Mutating a nanobody against a SAM domain-containing protein

The target is a SAM domain-containing protein from Papilionoidea: MGSLNIAEWSPDQVAEWLSGLGPTVASYVPALRQRGLNGSKLLTLRCDDLEYLGIHIIGHQELLLEAVEHLRNFVRNFRFS

The starting nanobody, numbered sequentially rather than by an antibody scheme, is: QVQLVESGGGLVQSGDSLRLSCTASGRTFDIFLMGWYRQAPGKRRELVADISYRGTADYADSVKGRFTISRDNTKDTVYLQMNSLKPEDTAVYYCNANLISSPKKYWGKGTQVTVSS

This is the structural model for those sequences.
């Protein structure tokens, strides 16, 4: 993977990333893409943001937030290696 | 690069149990989701179960209550415990890993599970 500057990701890049996170998260991609979710907003999401974006199942909110945190940790470890 | 190696398939009778394992190697820190898909002859490959890095599991309706997925991150291994097997569970079972850093997916070569009545 080349650049991992997530804050610069376009909505299309975020949508592509989300589509690779399994069928549960992928099911939300059309709605999140329509809402223009970009990388800077992705990095600041909280549960109440996800509720506003139409993700009402708490387990689904938690899975998406786990993925964002995992991505942050991956980028952190990549930069130090 | 991630490589996936499955084990545990075989021929069993209806009502029996079987446990599948899949061990990942390579850049395993990059893996977010691991799971199992299956494909019966003449059918599309379908999700059986998947599990996130922290252990959030999801199951196909057809296996809920009978199958349990678990994950040991210290061994980079995912397990599928299959109880109360039925002939309709007969399929090739494929291990799958989804990366966190890209939409790239990795697949094992598959292991055959055959359930006779």

All structures are computed models, and all binding outcomes are predictions drawn from them rather than measurements.

In round 1, the binder receives F29->W, Y53->V and S101->D, and its predicted affinity sinks far below that of the starting design. Originally, F29 in CDR1 lies against target F74 and N77, Y53 in CDR2 against target H70, and S101 in CDR3 against target F74. The variant cannot be placed reliably on the target. A larger ring and a new charge may both be unwelcome near F74, but the three mutations cannot be separated.

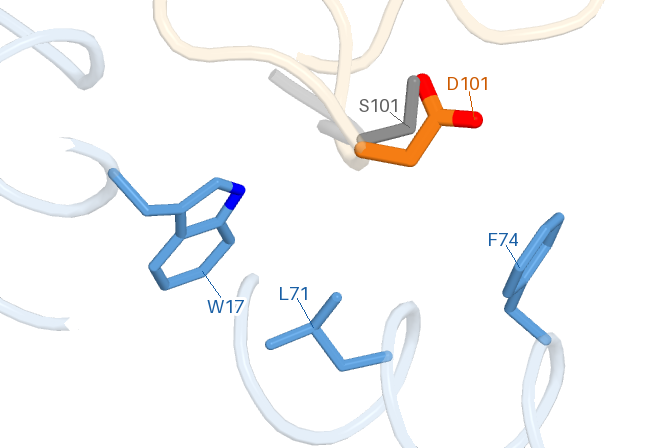
Binder S101->D with target W17, L71 and F74, showing the old side chain in gray, the new one in orange and target residues in blue. Only one of the repeated predictions is pictured each time, with dashes for its possible hydrogen bonds; the discussion ignores those that don't recur across predictions.

In round 2, introducing R54->K into the starting binder raises its predicted affinity. Arginine and lysine at this CDR2 position both rest against target E66 and form a backbone hydrogen bond to it. The positive charge is also conserved, so the contacts do not explain the gain. This variant becomes the current lead.

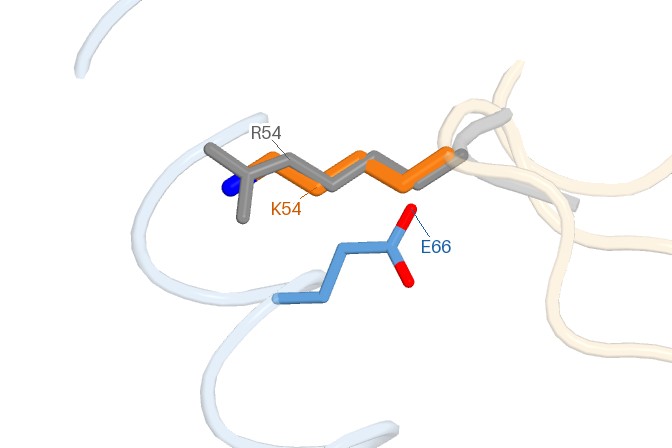
Binder R54->K with target E66.

Round 3 adds T56->I, A57->T and N98->K, a winning set for predicted binding. In CDR2, T56 only grazes target L63 and E66, whereas I56 settles against E62 and L63, plausibly because a larger nonpolar side chain covers this helix better. Binder residue 57 has no lasting contact in either form. In CDR3, N98 hydrogen-bonds to the backbone of target G20, while K98 leans on G22 instead. Binder Y53 and P103 lose their packing against target H70 and E16, respectively. All three mutations are carried forward, with their individual contributions unresolved.

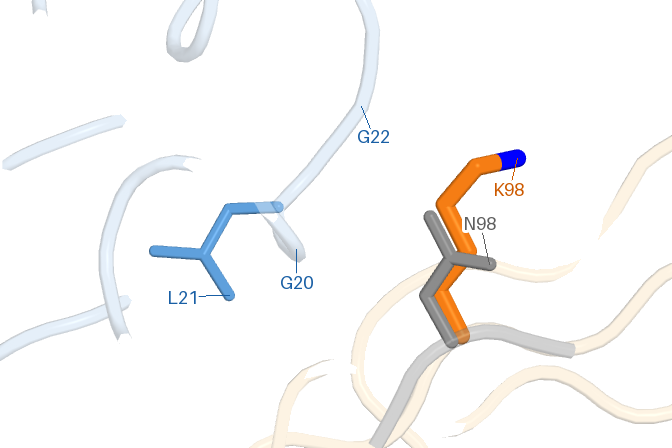
Binder N98->K with target G20, L21 and G22.

In round 4, the effect of D30->Y, F32->Q and K54->E on modeled binding is strongly negative. In the current lead, D30 touches target F74, F32 in CDR1 sits among target L21, L63, E66, A67 and H70, and K54 forms a salt bridge with target E69. The variant yields no dependable complex. Glutamine brings a polar amide to a largely nonpolar patch, and glutamate brings negative charge near E66 and E69, so either could contribute.

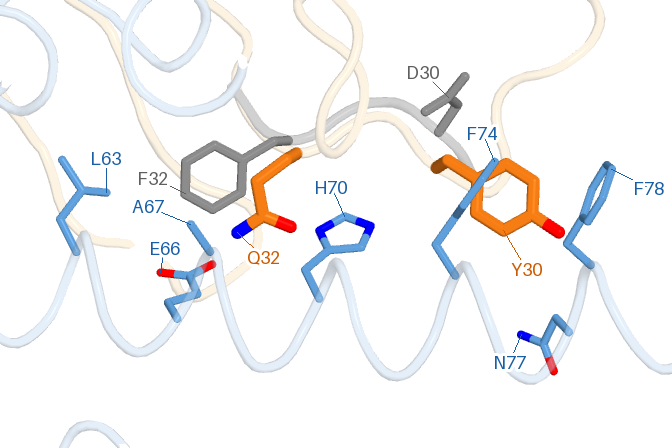
Binder F32->Q and D30->Y, overlaid on the earlier pose, with target L63, E66, A67, H70, F74, N77 and F78.

In silico, round 5's F29->P should lower affinity sharply. The phenylalanine of the current lead lies across target N73, F74 and N77. Proline retains the backbone hydrogen bond to target H70 but gives up all of this packing. That bond alone thus appears insufficient, and the position probably needs a side chain that reaches along the helix.

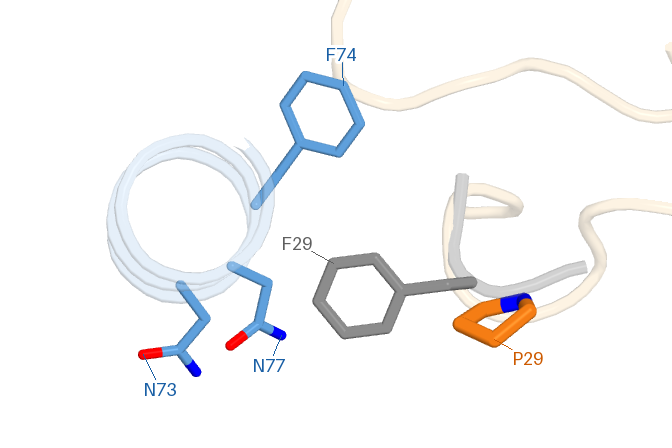
Binder F29->P with target N73, F74 and N77.

Round 6 combines F32->S, D58->W and I100->L, and the variant's computed affinity falls far below the current lead's. No credible binding geometry emerges. Serine removes the F32 ring, and tryptophan replaces the CDR2 aspartate that hydrogen-bonds to target T24. Leucine changes the branching of I100 in CDR3, which fits among target W17, A67, H70, L71 and F74 and makes a backbone hydrogen bond to W17. Any of these changes could be costly.

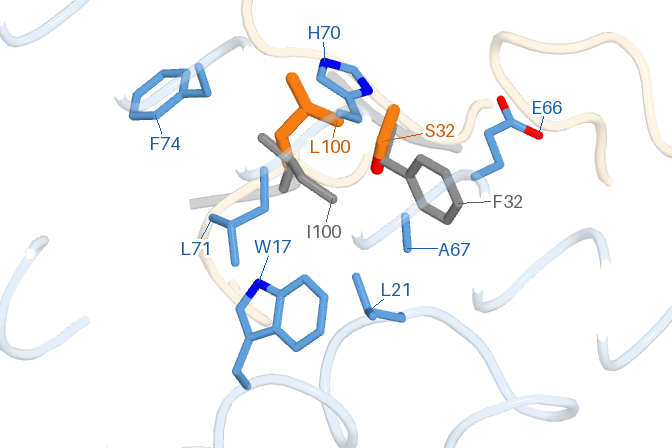
Binder I100->L and F32->S, overlaid on the earlier pose, with target W17, L21, E66, A67, H70, L71 and F74.

Introducing F29->S, L33->F and K54->R in round 7 greatly lowers predicted affinity. S29 merely brushes target H70, losing the backbone hydrogen bond and the ring's packing. In CDR1, F33 presses against target L21 and L63, which L33 only skims, and R54 keeps the lysine's contacts with target E66 and E69. Elsewhere, binder Y53 regains target H70, while binder F32 and K98 lose target L21 and G22, respectively. Given round 5, the missing ring at position 29 is a likely contributor.

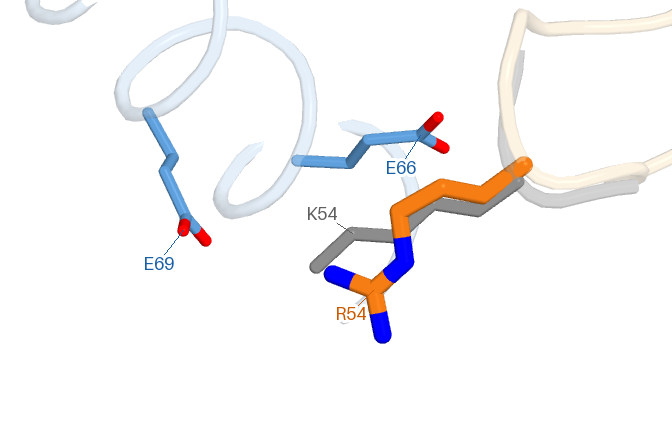
Binder K54->R with target E66 and E69.

Round 8 tests S52->K alone, a loser for predicted binding by a wide margin. S52 in CDR2 hydrogen-bonds to target E66, and the lysine variant has no well-defined position on the target. Although a positive charge might seem suited to a glutamate, lysine is probably too long for a space that serine fills at close range.

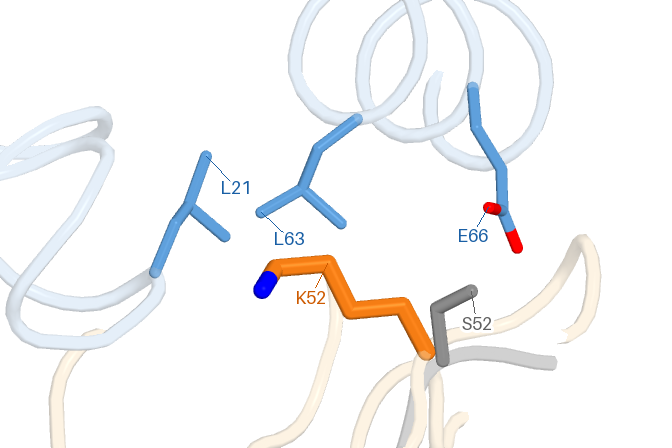
Binder S52->K, overlaid on the earlier pose, with target L21, L63 and E66.

In round 9, the computed effect of I56->Q on binding is strongly negative. Isoleucine rests on target E62 and L63, whereas glutamine leaves the binding mode uncertain. Its amide may be a poor partner for leucine and the aliphatic stem of glutamate. Polarity is unlikely to be the whole explanation, since the earlier designs form an interface with the smaller polar threonine here.

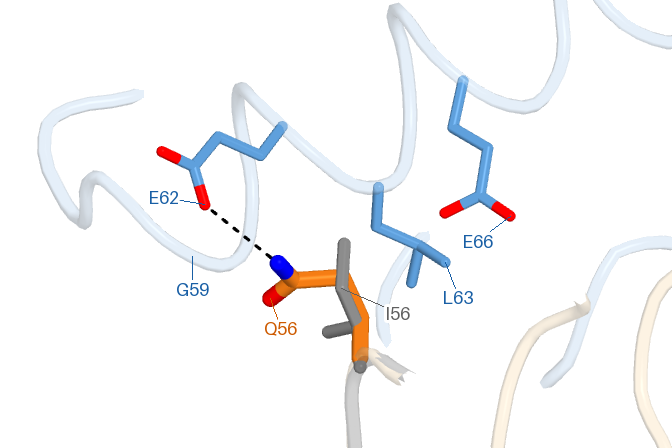
Binder I56->Q with target G59, E62, L63 and E66.

According to the models, round 10's S52->N, I56->L and P103->F should reduce affinity substantially. The first two alter the CDR2 residues that meet target E66, E62 and L63, while the third replaces a CDR3 proline in only marginal contact with target E16 and G20. Crowding near E66, a different side-chain shape at 56 or a looser CDR3 could each matter, but there is no trustworthy complex to distinguish them.

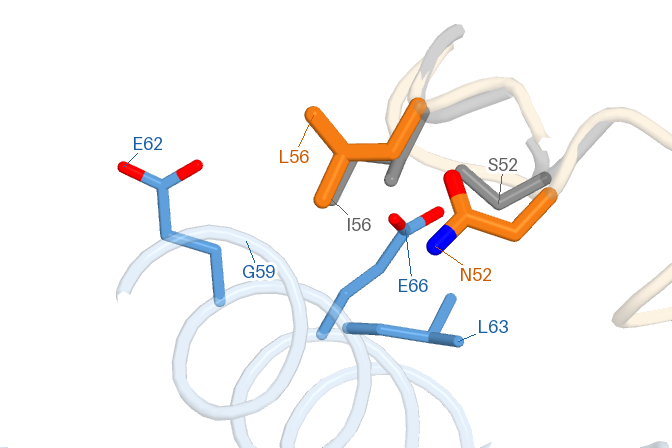
Binder I56->L and S52->N, overlaid on the earlier pose, with target G59, E62, L63 and E66.

In round 11, the I56->M variant's predicted affinity stays about level with the current lead's. Methionine preserves the packing against target E62 and L63 and extends to G59, and binder Y53 again meets target H70. Compared with glutamine, which is of similar length, it suggests that nonpolar character suits this site. The added contacts bring no evident advantage, and I56 is retained.

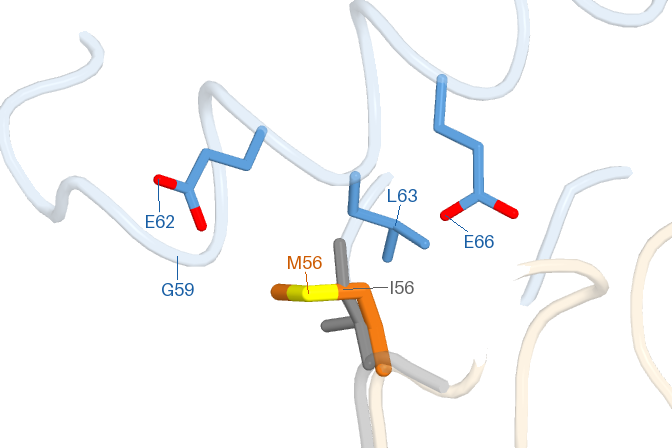
Binder I56->M with target G59, E62, L63 and E66.

Introducing F32->S alone in round 12 lowers expected affinity severely. The phenyl ring spans target L21, L63, E66, A67 and H70, and with serine the binder finds no convincing placement. A small hydroxyl side chain presumably cannot fill this space. The mutation is therefore enough to cause a large predicted loss without its companions from round 6.

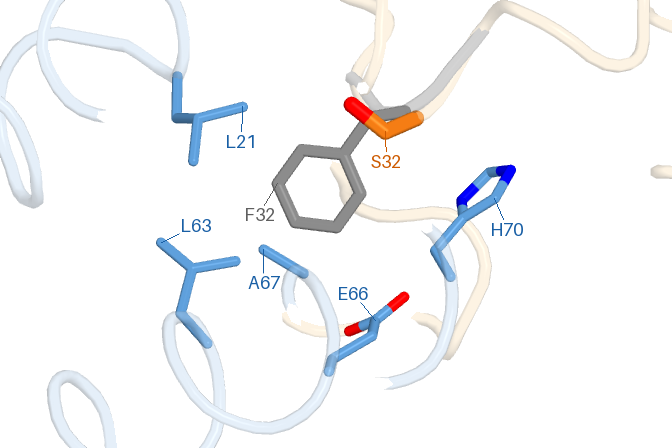
Binder F32->S, overlaid on the earlier pose, with target L21, L63, E66, A67 and H70.

Round 13 brings together L33->A, I100->L and P103->D, a set that loses heavily in predicted binding. The variant's contacts cannot be assigned. In the current lead, L33 and P103 touch the target only lightly, so suspicion falls on reshaping I100 between target W17 and L71. However, leucine is not tested alone there, and an aspartate at 103 could also be repelled by target E16.

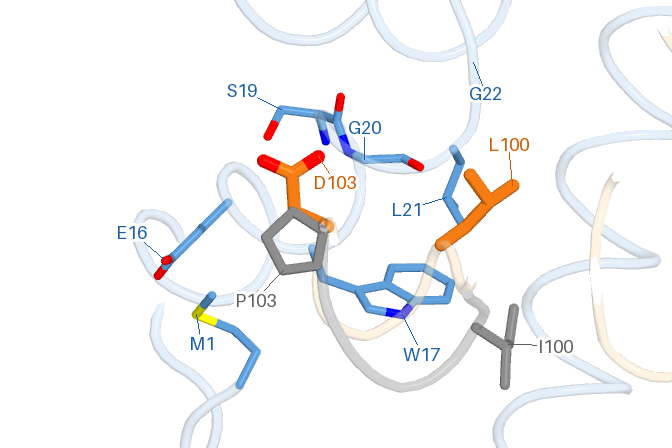
Binder I100->L and P103->D, overlaid on the earlier pose, with target M1, E16, W17 and S19 through G22.

In round 14, the modeled effect of I56->E, I100->Y and P103->Y on binding is again very negative, and no reliable arrangement results. Glutamate puts a like charge beside target E62, where isoleucine offers a nonpolar surface. Tyrosine may be too bulky for the space I100 occupies among target W17, A67 and L71. Neither explanation is isolated from the other or from the loss of the proline.

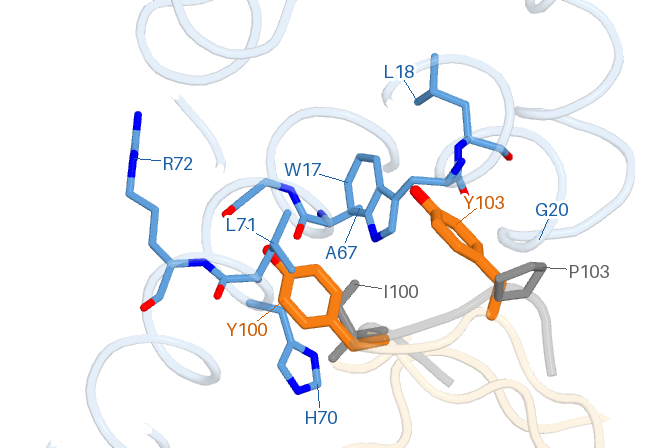
Binder I100->Y and P103->Y, overlaid on the earlier pose, with target residues including W17, G20, A67, H70 and L71.

In silico, F32->A in round 15 should weaken binding greatly. Like serine, alanine leaves the complex unresolved. It is nonpolar, but a methyl group cannot reach across target L21, L63 and A67 as the ring does. The two single mutations together imply that this position needs bulk, and that avoiding polarity is not enough.

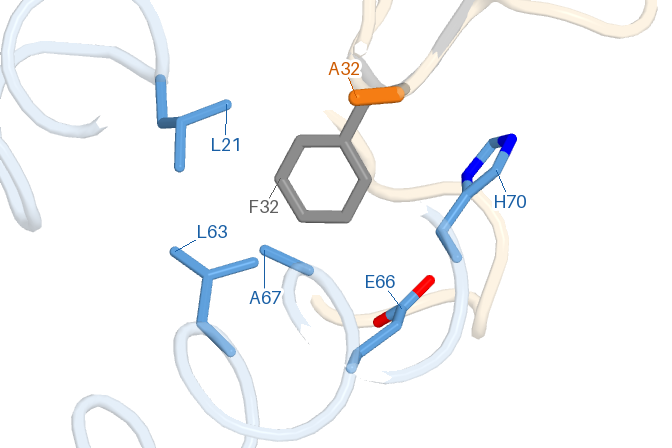
Binder F32->A, overlaid on the earlier pose, with target L21, L63, E66, A67 and H70.

Round 16 makes F29->Y, Y53->A and K105->Q, and the variant's predicted affinity rises above the current lead's. Y29 keeps the backbone hydrogen bond to target H70 and the packing against N73 and F74. It also hydrogen-bonds to the backbone of target N73 and to N77, where phenylalanine only packs. A53 preserves the backbone hydrogen bond to target E66, residue 105 in CDR3 has no persistent contact before or after, and binder F32 loses target H70. The new hydroxyl is a plausible source of the gain, although it is not tested alone. All three mutations are kept.

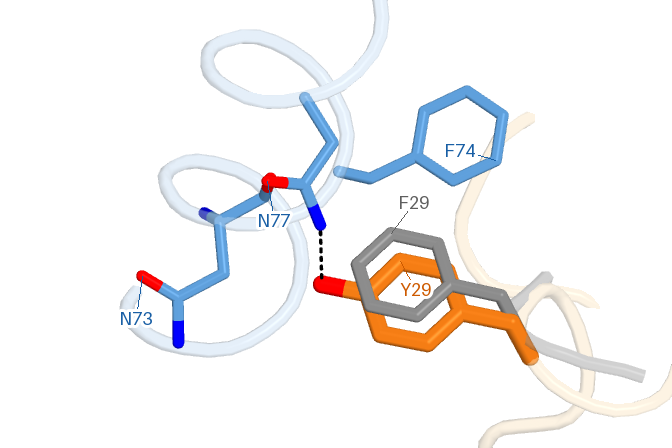
Binder F29->Y with target N73, F74 and N77.

The round 16 variant is the best design overall, with a confidently modeled interface and far better predicted binding than the start. It carries F29->Y, Y53->A, R54->K, T56->I, A57->T, N98->K and K105->Q.

Its sequence is: QVQLVESGGGLVQSGDSLRLSCTASGRTYDIFLMGWYRQAPGKRRELVADISAKGITDYADSVKGRFTISRDNTKDTVYLQMNSLKPEDTAVYYCNAKLISSPKQYWGKGTQVTVSS

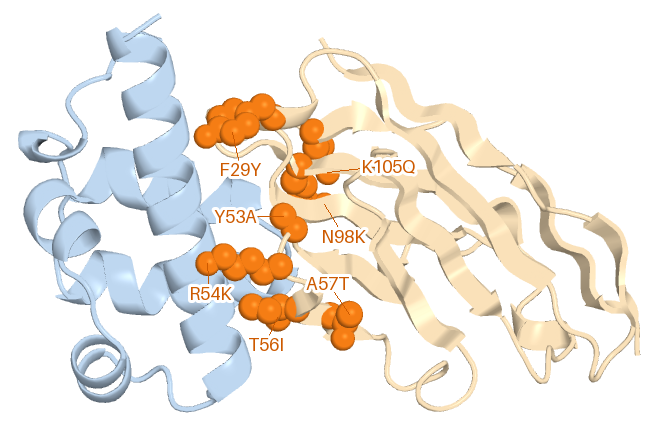
The final complex, with the target in pale blue, the binder in pale orange and side chains that differ from the start as orange spheres.

The predictions favor a binder that covers this target's helices through positions 29, 32, 56 and 100. Position 29 suits phenylalanine or tyrosine against target N73 and F74, with tyrosine adding hydrogen bonds. Position 32 favors its phenyl ring over target L21, L63 and A67, and position 56 suits isoleucine or methionine beside target E62 and L63. Isoleucine is best retained at 100, near target W17 and L71, although its replacements appear only in combinations.

Along the acidic stretch at target E66 and E69, the models favor a small hydrogen-bonding serine at binder position 52 and lysine at 54, while position 53 bonds through the backbone and can be as small as alanine. They argue against shrinking F32, removing the ring at 29, and placing lysine at 52 or glutamine at 56. With less certainty, because the evidence comes from combined mutations, they also discourage acidic side chains at 54 and 56, next to the target's glutamates.